The target is a phage tail assembly chaperone protein from Cohaesibacter, possibly just one domain of it.

Target sequence: MTLHDKLLRVANSYSEIVSRRLSAVSRQFFNDGQKLLAIEHGATLTCIRYEQAMRDFALNWPEGSEWPSDVDWPSDVPRQSVAKEPA

Starting nanobody, numbered sequentially along the chain: QVQLQESGGGLVQAGGSLRLSCAASGSADSIYSLTWYRQAPGKQREWVATMFRDGEIAYASSVEGRFTLSRDNAKNTVYLQMNSLKPEDTAVYYCNLWDDDGGYWGQGTQVTVSS

Here is the predicted structure of the unmutated complex.
Amino acid sequence: MTLHDKLLRVANSYSEIVSRRLSAVSRQFFNDGQKLLAIEHGATLTCIRYEQAMRDFALNWPEGSEWPSDVDWPSDVPRQSVAKEPA
Amino acid sequence: QVQLQESGGGLVQAGGSLRLSCAASGSADSIYSLTWYRQAPGKQREWVATMFRDGEIAYASSVEGRFTLSRDNAKNTVYLQMNSLKPEDTAVYYCNLWDDDGGYWGQGTQVTVSS
Repeated sequence: MTLHDKLLRVANSYSEIVSRRLSAVSRQFFNDGQKLLAIEHGATLTCIRYEQAMRDFALNWPEGSEWPSDVDWPSDVPRQSVAKEPA
Repeated sequence: QVQLQESGGGLVQAGGSLRLSCAASGSADSIYSLTWYRQAPGKQREWVATMFRDGEIAYASSVEGRFTLSRDNAKNTVYLQMNSLKPEDTAVYYCNLWDDDGGYWGQGTQVTVSS
């Protein structure tokens, strides 16, 4: 699974859990409603930006909700800590 | 409500150039992201390029190096400069703007590249 596939997997899961359009999730995490949509179409991120995005999703993951089992949890984010609720 | 108007399409010979415009009007602020798509007859809509809110730009590999996005904030208009055009670039080109309320589409402008 590529970095882009992993990010999209996590972003789409978050979108379903919080019942918000992918463009709204994109605005929350990238300050641009079109970023995740462009990534679906093949736009790329740097590895640093990808890692930051995965960390941001993990820190904001809804309490009690499952993280996608096919994507590793970021190693530098405590799994058992209470993630801040999505703003 | 945002309204988008594409213009600048036409007939051009292969190797030629065109500049498409997408003018935004209505409640759109000067800060938005904008994507160009194209659709040829009988094919699915294809992503061409996006200008993000922060000014970064991404291009589809099929057009990178030949097409250039730019923005004129005073006119609230985004341009797609298309150089080294090929017959396979023939399509209706659409601009698509996304803000907090959702996506808005223009009516499209026809680009025809003859061999």

Every structure here is computed, and every gain, loss or lack of change in affinity is an estimate rather than a measurement.

The first step pairs N96G with D100Y in the binder's CDR3. Asn96 has a backbone hydrogen bond with target Gln34, and Asp100 a salt bridge with target Arg27. Predicted affinity is lower, and the variant finds no reliable pose. Glycine may loosen the loop, or tyrosine may be too bulky.

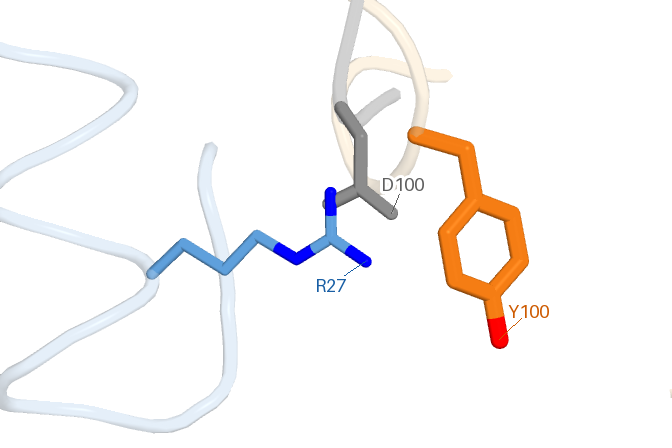
D100Y near Arg27, with old side chains gray, new ones orange and target residues blue. Each close-up shows one of several predicted models, with close polar atoms joined by dashes; the description keeps to bonds found in a majority of the models.

Next come F52H and W98Q. Phe52 in CDR2 rests against target Asp32, Lys35 and Ala38, and Trp98 in CDR3 against target Ser23, Gln34 and Leu37. The pair is expected to reduce affinity sharply. The placement becomes uncertain, perhaps because both replacements bring polar groups to surfaces that favor nonpolar packing.

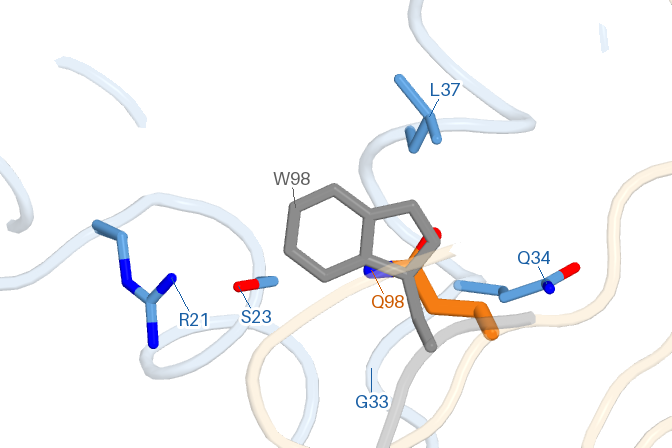
W98Q with target Ser23, Gln34 and Leu37.

R53Q and E56W both fall in CDR2. Arg53 hydrogen-bonds to target Asn31 and Asp32 but lies near the like-charged target Arg27, while Glu56 forms a salt bridge with target Lys35. Predicted affinity is much lower. No dependable pose emerges, and losing the Glu56 charge is one plausible cause.

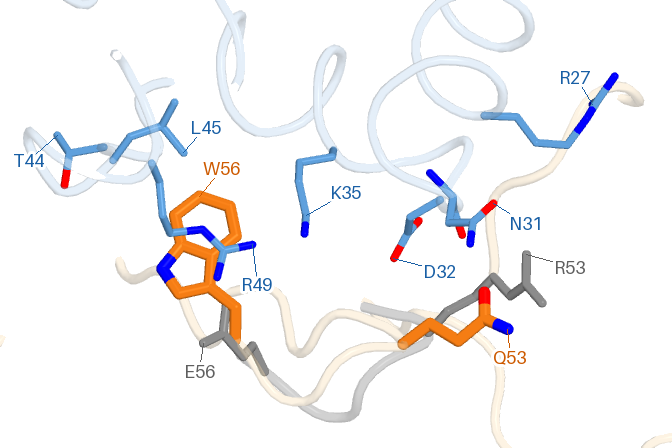
R53Q and E56W with target Arg27, Asn31, Asp32 and Lys35.

S33N changes a CDR1 serine that hydrogen-bonds to target Asp32 and Gln34, while D100R replaces the partner of target Arg27. Together they are expected to hurt badly, and the model cannot settle on a pose. Asparagine may crowd the serine's site, and Arg100 could repel Arg27.

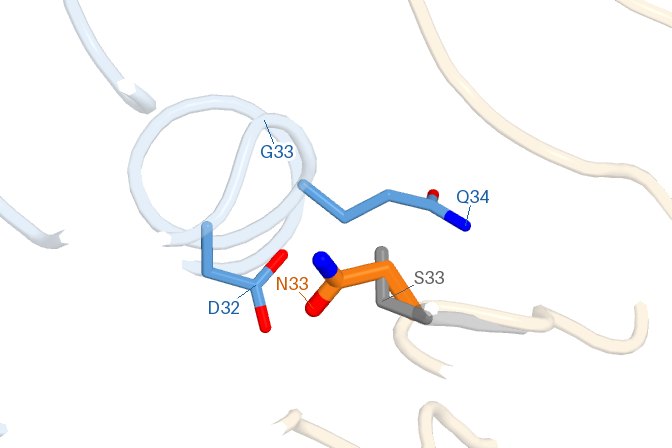
S33N, overlaid on the baseline pose, with target Asp32 and Gln34.

F52D replaces the ring lying on target Asp32, Lys35 and Ala38, and G103E alters a CDR3 residue with no lasting contact. Predicted affinity is far lower. The binding mode is unresolved, but Asp52 would plausibly give up packing and set a negative charge near Asp32.

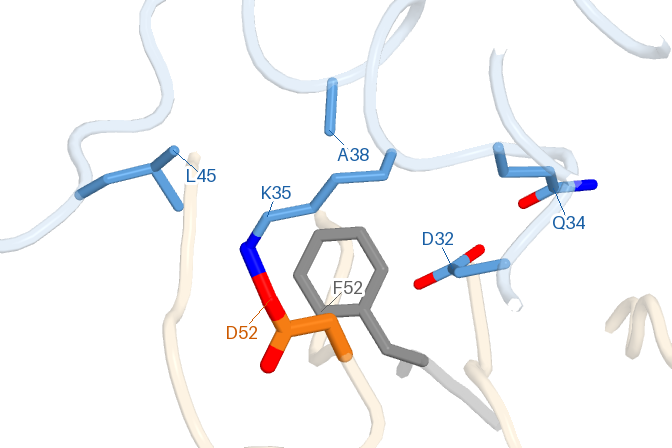
F52D with target Asp32, Lys35 and Ala38.

T50Y and F52Y put tyrosines in CDR2, where Thr50 grazes target Gln34 and Ala38 and Phe52 covers the adjoining surface. This step is expected to reduce affinity greatly. The variant has no convincing pose, possibly because there is too little room for the extra ring or the added hydroxyl.

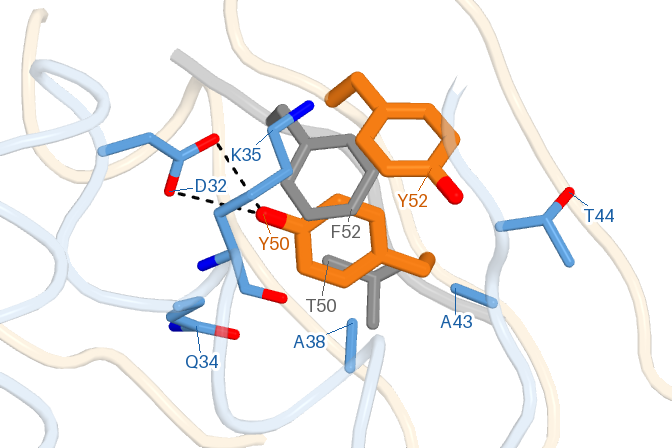
T50Y and F52Y with target Asp32, Gln34, Lys35 and Ala38.

F52H returns with D100Q, changing the ring on target Lys35 and Ala38 and the salt bridge to target Arg27. The combination is expected to hurt severely, and its placement is unreliable. Both variants with His52 fare poorly, which casts suspicion on it, though neither isolates it.

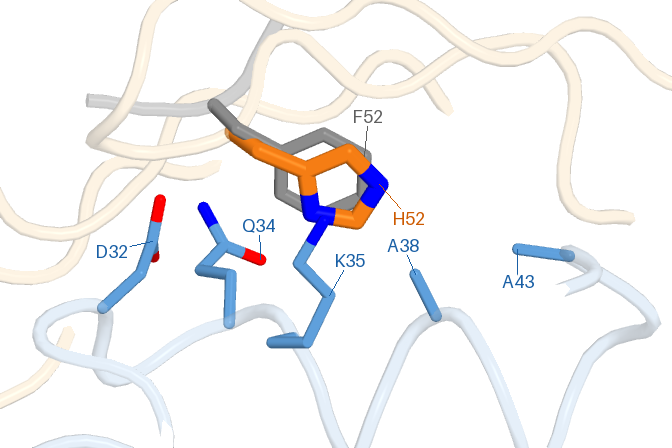
F52H, overlaid on the baseline pose, with target Asp32, Lys35 and Ala38.

Y32F alters a CDR1 residue with no steady target contact, and D100T replaces the aspartate paired with target Arg27. Predicted affinity is higher, and both substitutions enter the baseline. Binder Phe32 still makes no steady contact, and Thr100 only brushes Arg27. The salt bridge therefore seems dispensable, though the contacts do not explain the gain.

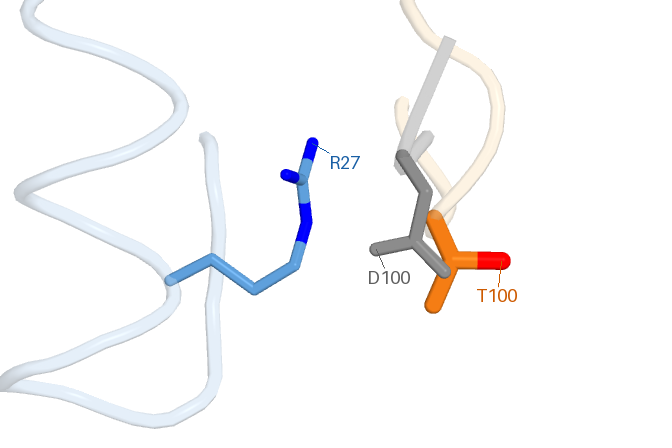
D100T beside target Arg27.

In CDR3, L97D and D99F change residues that lightly touch target Gln34 and Arg27, respectively. The pair is expected to reduce affinity. Asp97 gains a backbone hydrogen bond with Gln34, but binder Ser33 loses its own, and Phe99 still only skims Arg27. The new bond may merely replace the old, at the cost of a hydrophobic leucine.

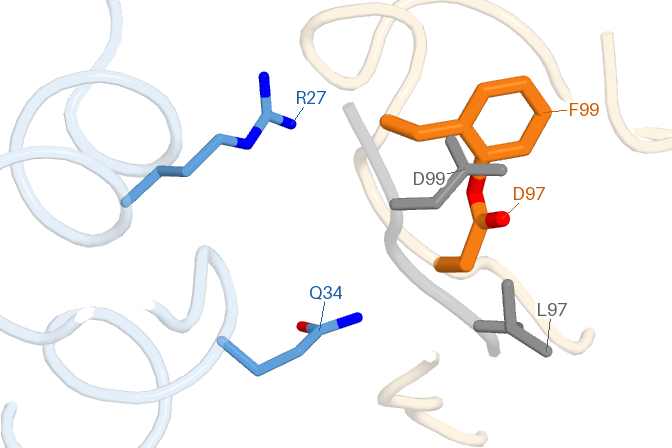
L97D and D99F with target Arg27 and Gln34.

F52R comes with N96T, replacing the ring near target Lys35 and the asparagine whose backbone bond reaches target Gln34. Predicted affinity is much lower, with no trustworthy pose. Arginine may pack less well than phenylalanine and repel Lys35, although Thr96 could also contribute.

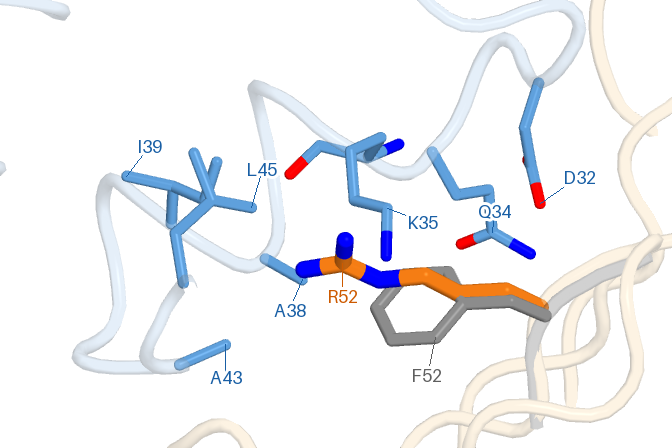
F52R, overlaid on the baseline pose, with target Asp32, Lys35 and Ala38.

Another step combines F52R with S33H. Ser33 hydrogen-bonds to target Asp32 and Gln34, and Phe52 also contacts Asp32. These substitutions are expected to hurt greatly. The pose is again uncertain, consistent with a site that favors a small residue at binder position 33 and a nonpolar ring at 52.

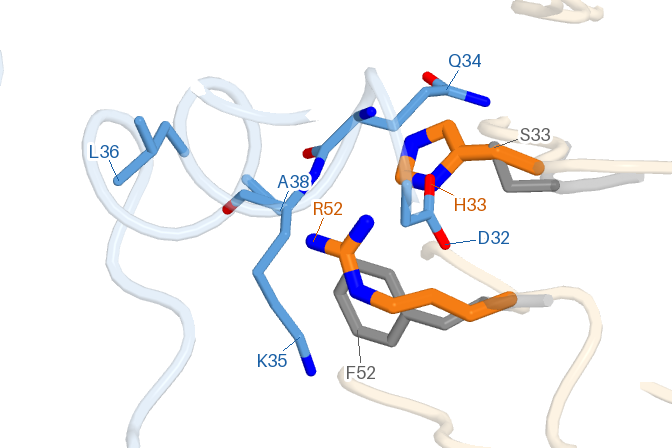
F52R and S33H, overlaid on the baseline pose, with target Asp32, Gln34 and Lys35.

R53V and W98V replace large side chains with valine. Arg53 hydrogen-bonds to target Asn31 and Asp32, and Trp98 lies on target Ser23, Gln34 and Leu37. The pair is expected to enhance affinity and is carried forward.

Val53 loses the Asn31 bonds but keeps its packing and backbone bond with Asp32. Val98 retains the tryptophan's partners, adding target Gly33 and a backbone bond with target Arg27. Binder Phe52 now meets Gln34, Thr100 leans on Arg27, and Asp101 makes a backbone bond with target Arg21, while Ser33 loses its backbone bond with Gln34. Compact side chains may let the loops sit closer, and removing Arg53 may ease repulsion from Arg27.

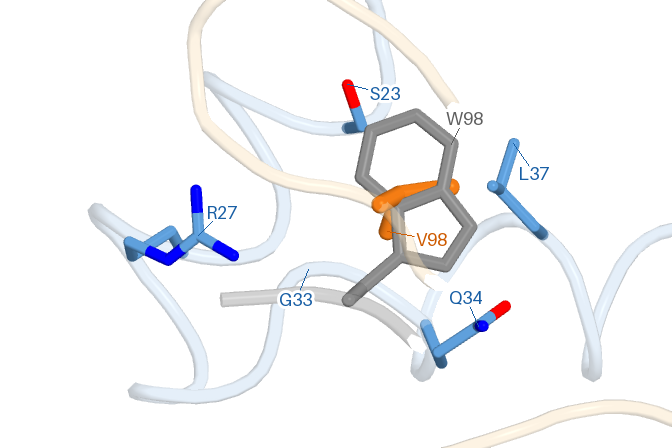
W98V with target Ser23, Arg27, Gly33, Gln34 and Leu37.

T50W and D99W introduce tryptophans where Thr50 presses on target Gln34 and Asp99 grazes target Ser23 and Arg27. Predicted affinity is far lower, and no clear pose is found. As with tyrosine earlier, a large ring may not fit at position 50.

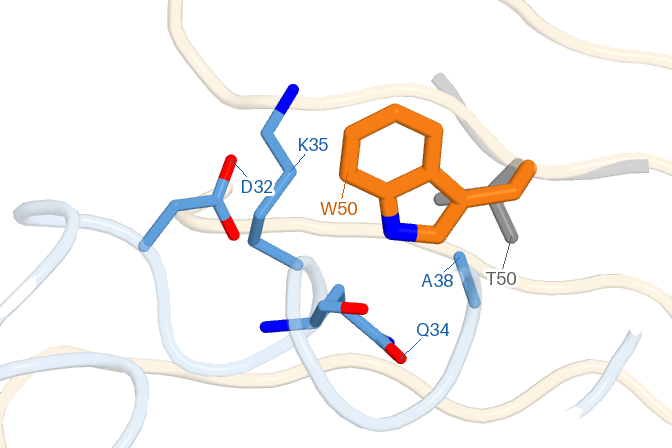
T50W, overlaid on the baseline pose, with target Gln34 and Ala38.

V53H and N96H replace residues that have backbone hydrogen bonds with target Asp32 and Gln34, respectively. The step is expected to reduce affinity substantially. The binder cannot be placed reliably, perhaps because either histidine pushes a loop out of bonding position.

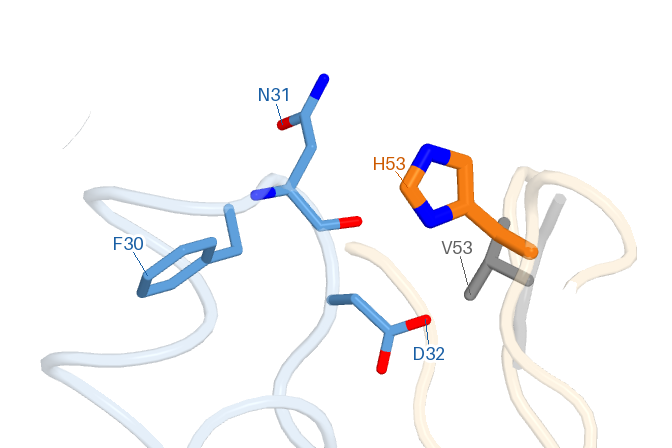
V53H near target Asn31 and Asp32.

A28V and I31S alter CDR1 residues that lack steady target contacts. They are expected to help, and both join the baseline. Neither new residue makes a steady contact either, so any benefit is probably indirect, perhaps through the shape of the loop.

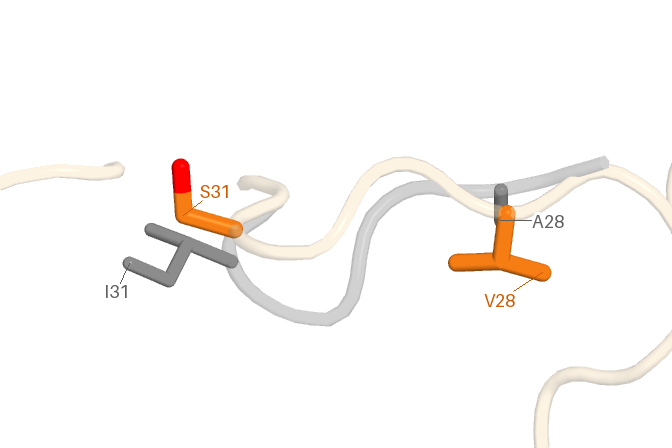
A28V and I31S, with no target residue close enough to draw.

E56R reverses the charge of a residue that now forms salt bridges with target Lys35 and Arg49, and G103K changes a glycine with no steady contact. Predicted affinity is much lower. The pose is unresolved, and repulsion between Arg56 and those basic residues is a likely contributor.

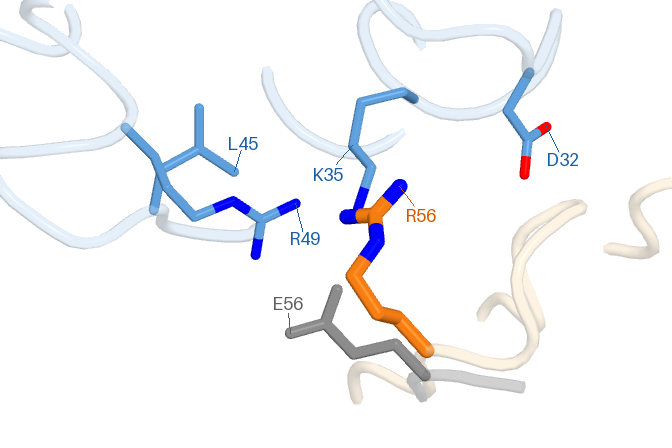
E56R, overlaid on the baseline pose, with target Lys35 and Arg49.

V53K and D99N change the valine on target Asp32 and the aspartate that brushes target Ser23 and Arg27. Together they are expected to hurt considerably. Lys53 keeps the Asp32 contacts and Asn99 only grazes Arg27, but binder framework residues Tyr37 and Trp47 lose their packing on target His41 and Ala43, respectively. Both substitutions make the binder more positive, which may shift it on this largely basic surface.

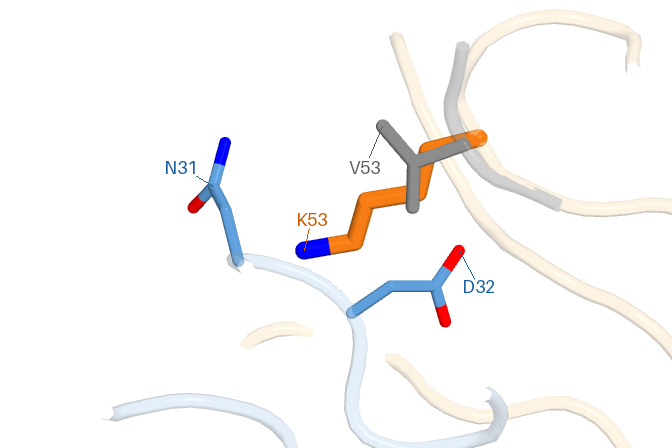
V53K near target Asn31 and Asp32.

A58N in CDR2 and G102T in CDR3 replace residues that just reach target Ala43 and Arg21, respectively. Predicted affinity is lower, so the baseline stands. Asn58 sits more fully against Ala43 and Thr102 remains marginal, leaving the decline unexplained by the contacts.

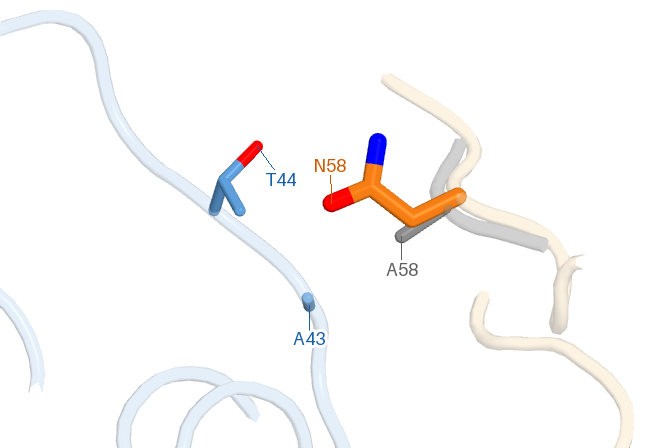
A58N with target Ala43 and Thr44.

The best design carries A28V, I31S, Y32F, R53V, W98V and D100T. Its predicted affinity is far higher than that of the start, and its interface is modelled with moderate confidence.

Final sequence: QVQLQESGGGLVQAGGSLRLSCAASGSVDSSFSLTWYRQAPGKQREWVATMFVDGEIAYASSVEGRFTLSRDNAKNTVYLQMNSLKPEDTAVYYCNLVDTDGGYWGQGTQVTVSS

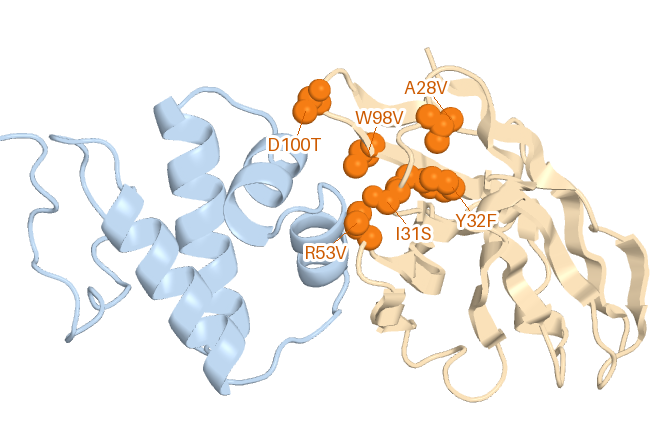
The final complex, with the target pale blue, the binder pale orange and substituted side chains as orange spheres.

The predictions favor a binder centered on target Asp32 and Gln34. Small polar side chains suit this spot: binder Ser33 hydrogen-bonds to Asp32, Thr35 and Asn96 bond to Gln34, and Thr50 rests against it. Binder Phe52 supplies a nonpolar ring over target Lys35 and Ala38, and Glu56 a negative charge for target Lys35 and Arg49. Compact valines are favored together at binder positions 53 and 98, against target Asp32 and Leu37, respectively. At the edges, the binder's framework aromatics Tyr37 and Trp47 cover target His41 and Ala43, and Asp101 makes a backbone bond with target Arg21. A salt bridge to target Arg27 appears optional.

The predictions argue against bulk at binder positions 33 and 50, replacing Phe52 or Asn96, giving up the acid at 56, and adding positive charge near the target's basic residues. Because substitutions always come in pairs here, each single-position preference remains an inference.